Biochemist: An arginine stands out on this target, a charged residue on a sheet otherwise rich in valine and alanine. The protein is a CHRD domain-containing protein from Thermaceae, and we have a 75-residue helical minibinder against it.

The target sequence is: MKRRSVIRGLGLAGLGLAGMGQAQSTPGHAIVLSGGEIVPTAVDTPALAVVRVETDGRVLHIRGAVANLSGAFRDYTRDPVDDPALNARLTSAIHLHRGPKGQNGPLLQALKAVYGPDGRSATFVDRLELSPEDQARLRQGELYFDIHTALFRAGEIRGQILL

The starting binder is: NRLPPELMTPEQKAAQRPQNRVYLIYLPRLDKMLPGIEASLKKAPTEAGKGIYREMKSLVELVKADLEASIAAVP

Predicted complex (target, then binder):
């Protein structure tokens, strides 16, 4: 139980906290999700999502919005994937995945979303801490977002995170 | 075949970064997104619904500014 309040002057913990505060003030990285990035076949859709990622390379802070989707978000309670354990993790149709550009890859995290009243839009906000392996993927552009709809169950729009 | 930097247009300079080539494609599409969001904001029947569209508009404007800043930066 320790001496956090006592060591303000020498502050290695204080430097760590200052680093976290500076990471929160770091300029955001913009990502655009579009049907042209869907693999193996691009999707012809007017849908577009914008995502802003703020990160120190270890923690991702994610804010995004999507509009003009072709229809309803995929509902995994009515239209599950074949793997029940994976399906239980699909708590929204807005996902972060591991994979390089041009390849599909496994789910990293389903993102917390608020679906818009028109059923074709959403906002989403989330945060995650990356494993060291996923930190390396982030630096290499090997993490991507996608959004799944009833018409495009494997994904309607997609975009890589590029720092 | 590469022009020296002093002979490049601002667009040619920006396009040397792969991200900026993508941004140049998406900026006009972001501009086309905003009127639809604004129309949905006006039509939304509840403050909760309006709040969602306000957040979308704010974020699209913020991302657009980020893209423009990246394009305007010259080497």
């Amino acid at each position: 139980m320790k001496r956090r309040s006592v060591i303000r002057g020498l502050g290695l913990a204080g430097l760590g906290l200052a680093g976290m505060g500076q990471a929160q003030s770091t300029p955001g990285h913009a990502i655009v999700l579009s049907g042209g990035e869907i693999v193996p076949t691009a999707v012809d859709t007017p849908a577009l999502a914008v995502v802003r990622v703020e990160t120190d390379g270890r923690v991702l802070h994610i804010r995004g919005a999507v509009a003009n989707l072709s229809g309803a978000f995929r509902d995994y309670t009515r239209d599950p994937v074949d793997d029940p354990a994976l399906n239980a993790r699909l708590t929204s149709a807005i996902h972060l995945h591991r994979g390089p550009k041009g390849q599909n890859g496994p789910l990293l995290q389903a993102l917390k979303a608020v679906y818009g009243p028109d059923g074709r839009s959403a906002t989403f906000v989330d945060r995650l801490e990356l494993s060291p392996e996923d930190q390396a993927r982030l630096r290499q552009g090997e993490l991507y977002f996608d959004i799944h709809t009833a018409l495009f169950r494997a994904g309607e729009i997609r975009g890589q995170i590029l720092l | 075949n590469r022009l020296p930097p002093e002979l490049m247009t601002p667009e040619q300079k920006a396009a040397q970064r792969p991200q900026n080539r993508v941004y140049l494609i998406y900026l006009p599409r972001l501009d086309k997104m905003l009127p639809g969001i604004e129309a949905s904001l006006k039509k939304a029947p509840t403050e909760a619904g309006k709040g969602i569209y306000r957040e979308m508009k704010s974020l699209v404007e913020l991302v657009k500014a980020d893209l423009e800043a990246s394009i305007a930066a010259v080497p």

Structural biologist: That arginine is target R52, which pairs with binder D66, while binder helices 2 and 3 lie across the neighbouring strands. Every structure and binding effect here is a computed judgement, with nothing measured. Each variant is compared with its parent, the best design up to that point.

Biochemist: Does L59->H in the binder cost us any binding?

Structural biologist: Yes, binding is predicted to drop. In helix 3, leucine rests against target V50, R63, G64 and A65. Histidine hydrogen-bonds to R63 and the G64 backbone but leaves V50. The new bonds probably don't repay putting a polar ring in a greasy spot.

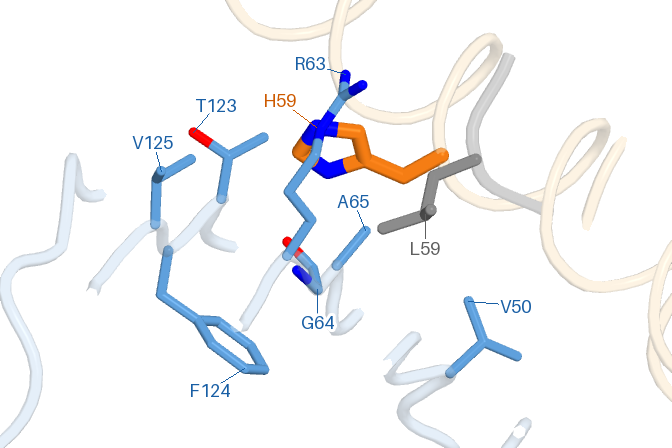
L59->H near target V50, R63, G64 and A65, with the old side chain gray, the new one orange and target residues blue. Here and below, any dashes link polar atoms that lie close in one sampled model; the text follows the consensus of the predictions, so the two can differ.

Biochemist: Does I52->F compromise recognition?

Structural biologist: No, predicted recognition improves greatly. This helix 3 isoleucine touches target V114 and G116. Phenylalanine keeps both and extends to P117, S121, A122 and T123, so its broad ring seems to cover a surface that isoleucine only partly reaches. This becomes the parent.

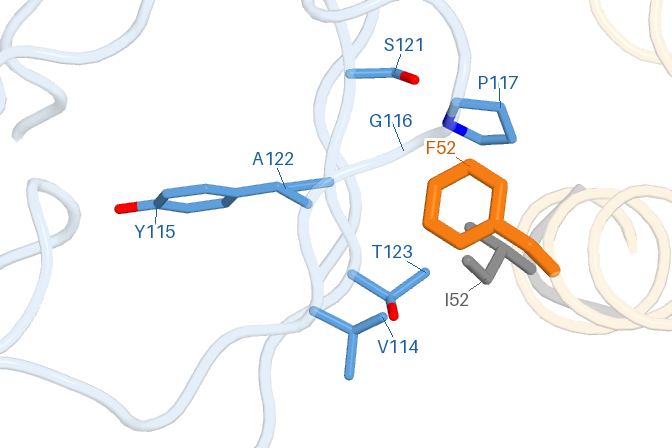
I52->F beside target V114, G116, P117 and S121 to T123.

Biochemist: How should N1->Q with K13->R and Y26->L rank?

Structural biologist: Below the parent, by prediction. Binder positions 1 and 13 make no lasting target contact. In helix 2, Y26 lies on target V32, S34 and L48 and hydrogen-bonds to S34, whereas leucine keeps only V32. Losing the ring and hydroxyl is the likely cause, though it isn't isolated.

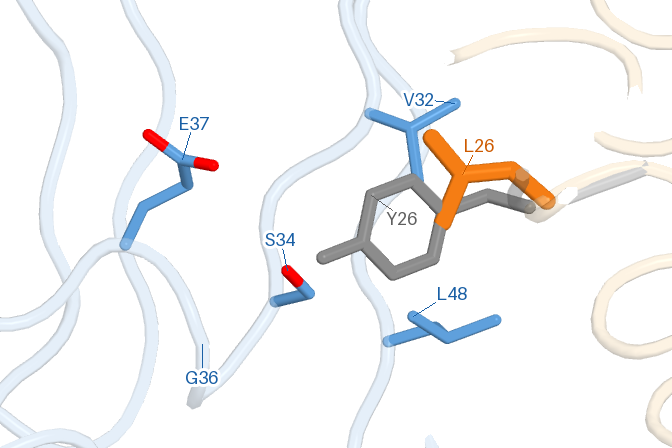
Y26->L near target V32, S34 and L48.

Biochemist: Suppose someone swapped in Q19->E. Would that be an upgrade?

Structural biologist: No, a predicted downgrade. In this parent, Q19 of helix 2 touches target L162 and hydrogen-bonds to the L163 backbone. Glutamate holds neither, perhaps because it lacks the amide's hydrogen-bond donor. Binder Y23 also comes away from target A30.

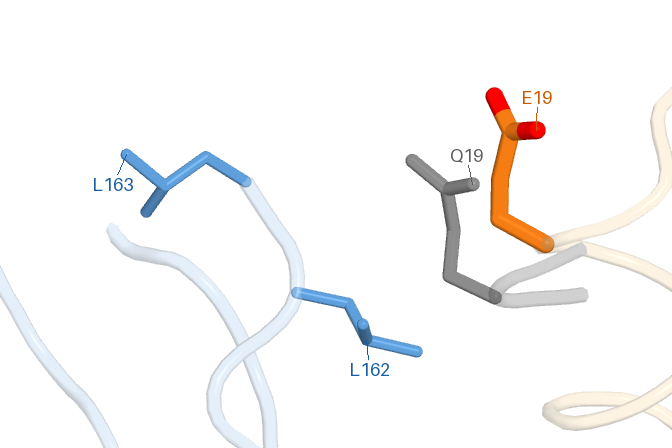
Q19->E beside target L162 and L163.

Biochemist: Where does Q19->E stand when combined with N1->Q and A69->E?

Structural biologist: Behind the parent in the modelling. Binder position 19 again loses its contacts, and position 1 has none. In helix 3, E69 forms a salt bridge with target R3 where alanine had no partner, but that doesn't rescue the combination.

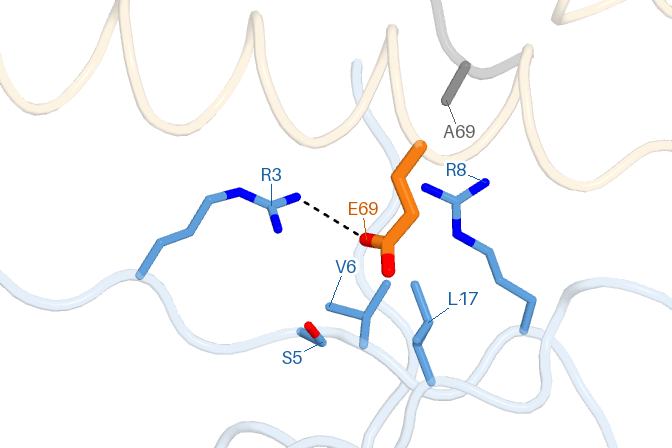
A69->E near target R3, S5 and V6.

Biochemist: Do Y23->I, Y26->E and V63->H together cost us anything?

Structural biologist: Yes, the predicted loss is large. Both helix 2 tyrosines give up their contacts, Y23 with target A30, and Y26 with target V32, S34 and L48. Histidine in helix 3 keeps valine's neighbours, target A30, V50 and R52, but brings polarity among them. Any of these could contribute.

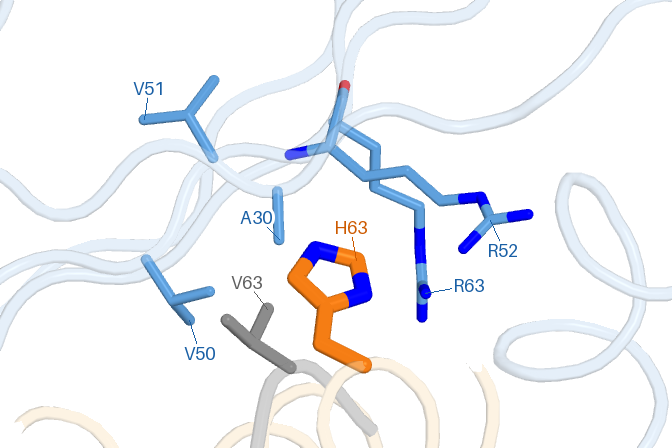
V63->H among target A30, V50 and R52.

Biochemist: Is recognition compromised by N1->Q, Y23->W and L30->F?

Structural biologist: No, it is predicted to improve. Tryptophan keeps tyrosine's hydrogen bond to the target A30 backbone and spreads onto I31, V32 and V50. Binder F30 adds target L48 to leucine's contact with V50, while Q1 stays free. The larger rings plausibly fit helix 2 more closely to the sheet, and binder V22 now meets target V32. All three mutations pass into the new parent.

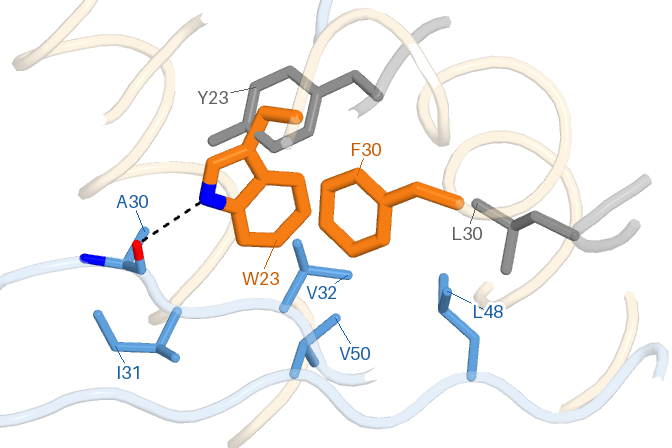
Y23->W and L30->F against target A30, I31, V32, L48 and V50.

Biochemist: How does the reversal F30->L rank on its own?

Structural biologist: Lower than the parent, as computed. Leucine only grazes target L48 and V50, and binder M33 loses V50 too. That isolates a contribution from phenylalanine, probably through filling the space over those hydrophobic side chains.

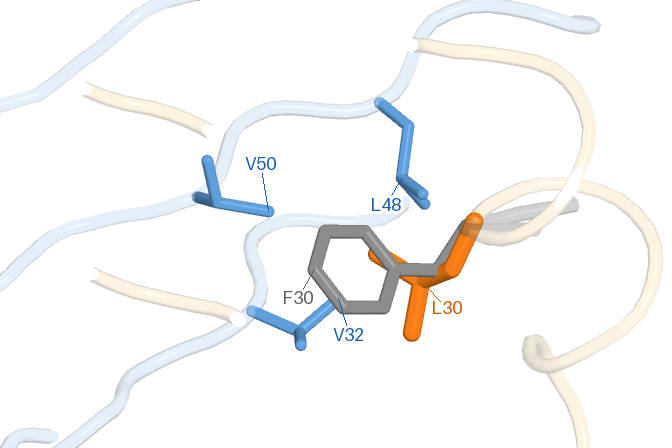
F30->L near target V32, L48 and V50.

Biochemist: Would Q19->E be an upgrade in this parent?

Structural biologist: No, the prediction is more of a wash. Here Q19 only brushes target L162 and L163, and glutamate rests on L162. With no backbone hydrogen bond left to lose, the amide seems to matter less than before. We keep glutamine.

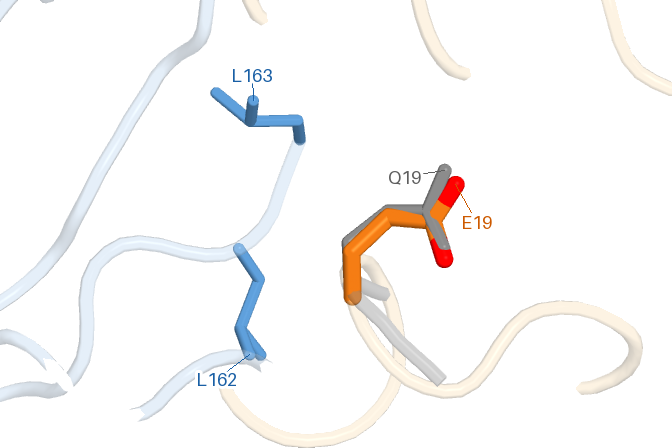
Q19->E next to target L162 and L163.

Biochemist: Where do Q19->E, F30->L and D66->N together leave us?

Structural biologist: Far behind the parent in predicted binding. Binder E19 has no stable contact, and L30 retains target L48 but loses V50. D66, in helix 3, touches target G28 and A30 and forms the salt bridge with R52, while neutral asparagine hardly reaches R52. The binder shifts, and the broken charge pair may compound the poorer packing.

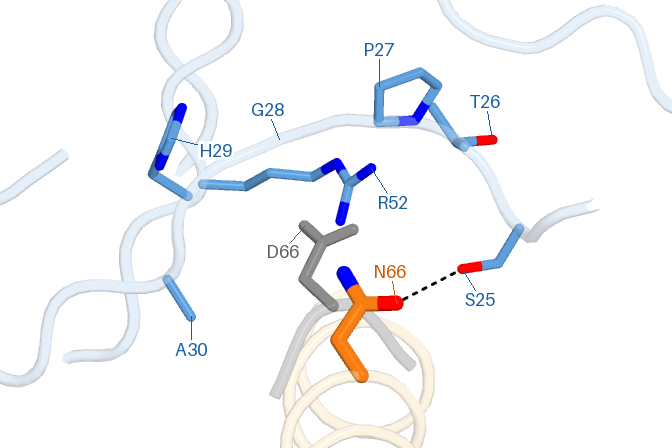
D66->N near target G28, A30 and R52.

Biochemist: Does V22->K carry a cost?

Structural biologist: Yes, a large predicted one. This helix 2 valine sits on target V32. Lysine leaves it for a salt bridge with target E37, close to the like charge of K101. The binder moves, and its W23 loses the backbone hydrogen bond. A small nonpolar side chain appears to seat the helix better.

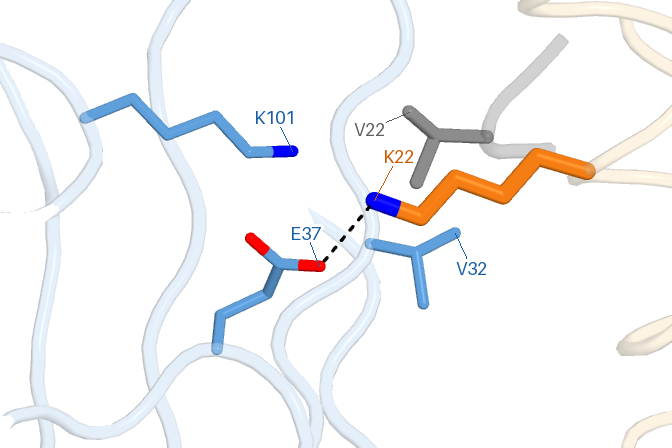
V22->K with target V32, E37 and K101.

Biochemist: Does E6->A compromise recognition?

Structural biologist: No, predicted recognition is essentially unchanged. Neither residue in this binder loop makes steady contact with the target, so there is little to gain or lose. The parent stays.

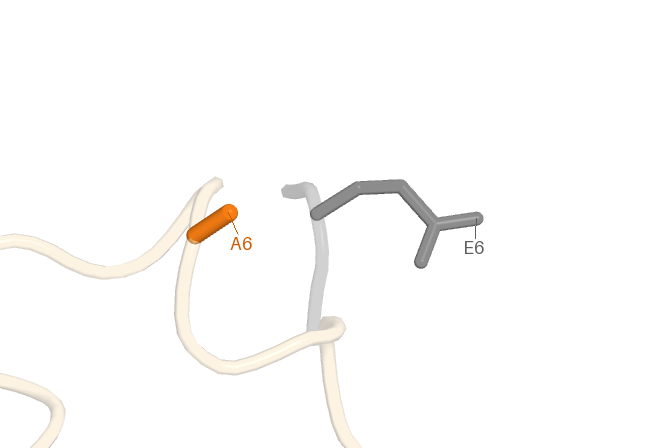
E6->A, with the old binder laid onto the new pose and no target residue close enough to draw.

Biochemist: How should we rank V22->K with V63->F and D66->N?

Structural biologist: Far below the parent, by prediction. Binder K22 loses target V32, F63 keeps target A30, V50 and V51 but loses R52, and N66 cannot form the salt bridge. The binder is displaced again. Since V22->K does heavy damage alone, the share of the others is uncertain.

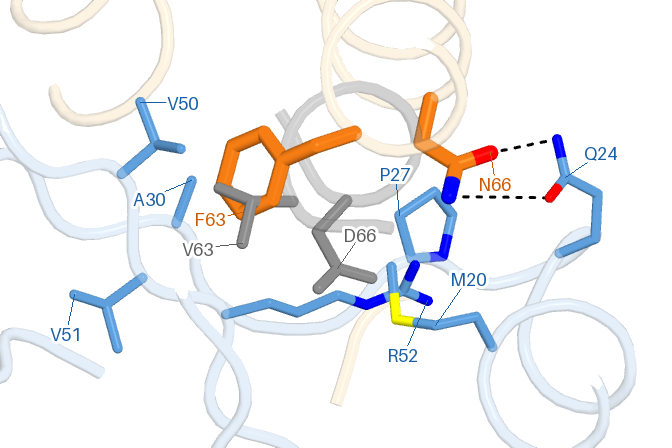
V63->F and D66->N around target A30, V50, V51 and R52.

Biochemist: Suppose we combine Q19->E, Y26->L and K42->R. Is that an upgrade?

Structural biologist: No, a steep predicted downgrade. Binder E19 and R42 have no settled target contact. Leucine again keeps only target V32, giving up S34 and L48, and as the binder shifts, W23 leaves target A30. With Q19->E neutral in this parent, suspicion falls on the missing tyrosine.

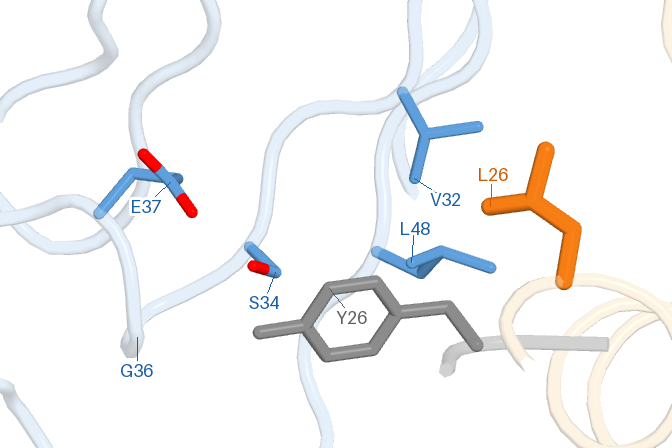
Y26->L beside target V32, S34 and L48.

Biochemist: Where does W23->Y stand?

Structural biologist: Behind the parent, as modelled. Tryptophan spans target A30, I31, V32 and V50 and bonds to the A30 backbone, while tyrosine holds no steady contact in this setting. So tryptophan contributes in its own right, probably by combining a wide ring with a well-placed NH.

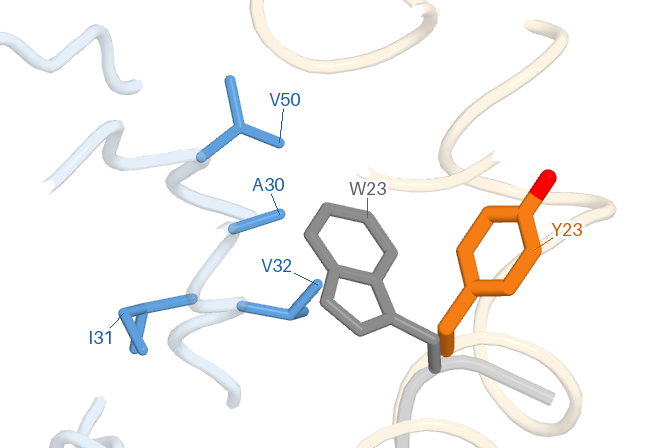
W23->Y near target A30, I31, V32 and V50.

Biochemist: Do we lose anything with E55->L?

Structural biologist: No, binding is predicted to hold. The helix 3 glutamate skims target T123, and leucine settles against it. The extra packing brings no clear benefit, perhaps because it lies at the rim, so it isn't carried forward.

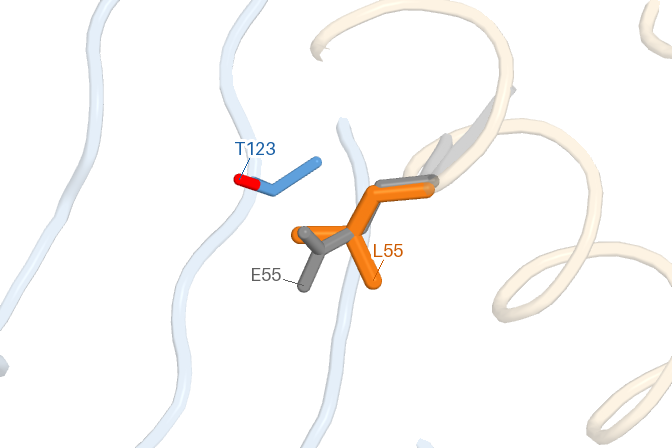
E55->L beside target T123.

Biochemist: Does recognition suffer with R29->K, M56->F and L59->I?

Structural biologist: No, it is predicted to stay about level. Lysine in helix 2 keeps arginine's contacts with target T45, P46 and L48 but drops the A47 backbone hydrogen bond. In helix 3, F56 trades target S121 for V66, and I59 adds target G64 and A65. Each keeps its general chemical character, though gains and losses could be cancelling. The parent is retained.

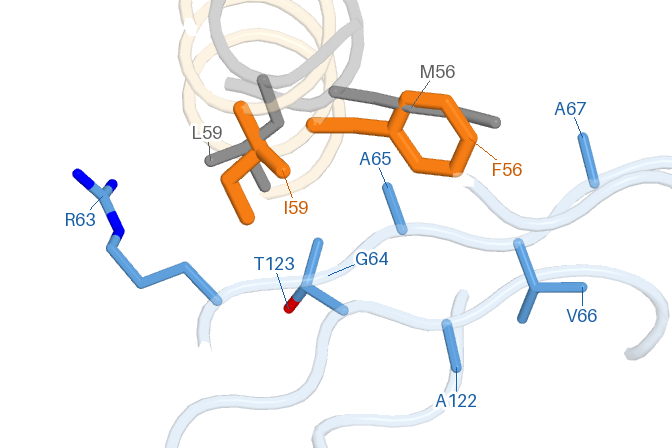
M56->F and L59->I along target R63 to A67 and T123.

Biochemist: How do L27->P, V63->I and E68->S rank together?

Structural biologist: Far below the parent in the prediction. Binder P27 loses leucine's contact with target V6, I63 loses target A30, and S68 loses glutamate's contact with target L10. Proline also lacks the backbone NH a helix needs, so it may distort helix 2, where W23 and Y26 both shed contacts. The causes can't be separated.

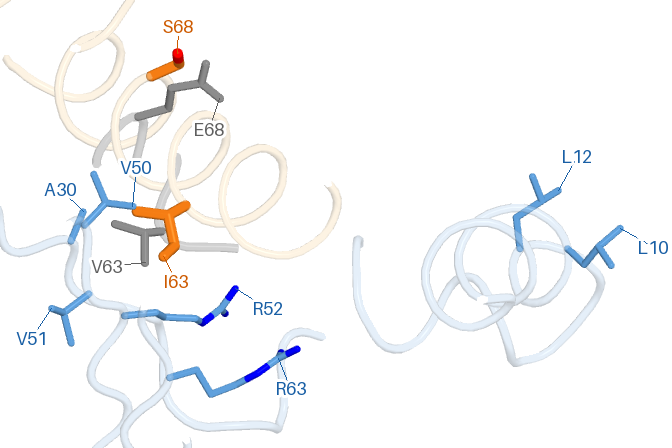
V63->I and E68->S with target L10, A30, V50, V51 and R52.

Biochemist: Would V63->M alone be an upgrade?

Structural biologist: No, a major predicted downgrade. Methionine touches the same target residues as valine, A30, V50, V51 and R52, so its own contacts don't explain it. Elsewhere, binder W23 loses target I31, and binder R29 and F30 lose target L48. The longer side chain may be propping the binder off the sheet.

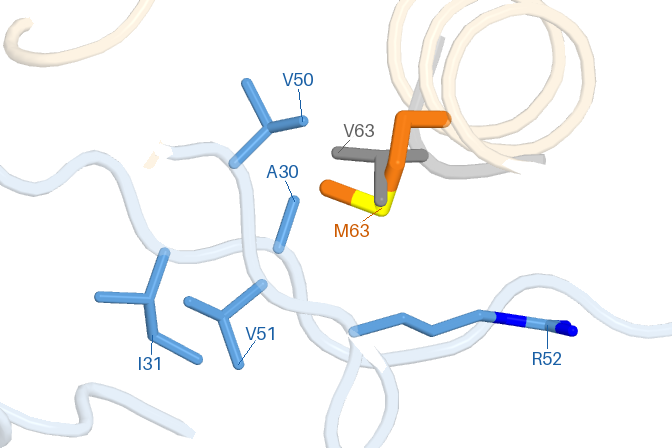
V63->M among target A30, V50, V51 and R52.

Biochemist: Which design comes out best overall?

Structural biologist: The one carrying N1->Q, Y23->W, L30->F and I52->F. It is predicted to bind far better than the start, with a confidently modelled interface, although nothing suggests that Q1 contributes.

Its sequence is: QRLPPELMTPEQKAAQRPQNRVWLIYLPRFDKMLPGIEASLKKAPTEAGKGFYREMKSLVELVKADLEASIAAVP

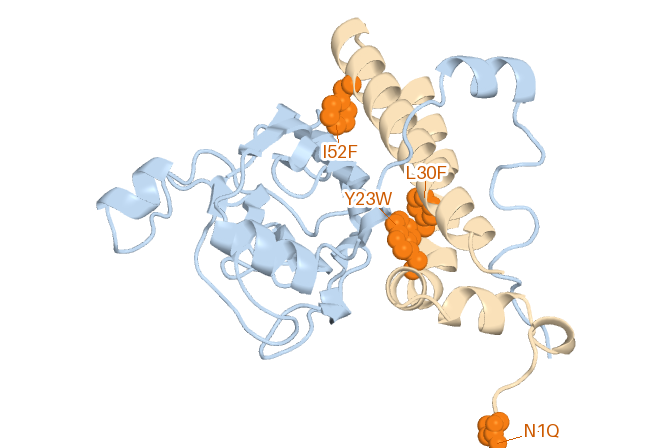
The whole final complex, with the target pale blue, the binder pale orange and side chains that differ from the start as orange spheres.

Biochemist: So what does this target want from a binder?

Structural biologist: The predictions favor aromatic rings over its hydrophobic surfaces. Binder F52 covers the patch around target V114, P117 and T123, W23 covers target A30 to V32 with a backbone hydrogen bond, and F30 covers target L48 and V50. Each has support from a single mutation.

They also favor small valines at binder positions 22 and 63 and nonpolar side chains at 56 and 59. Keeping Y26 against target S34 and D66 against target R52 looks sensible, though that evidence comes from combined mutations. Binder positions 6 and 55 tolerate the changes tried, and the tolerance of 19 depends on the parent.

What they disfavor is shrinking the aromatic rings, enlarging position 63, and probably proline within helix 2. Above all, avoid trading hydrophobic packing for a new hydrogen bond or salt bridge, which lowers predicted binding at both 22 and 59.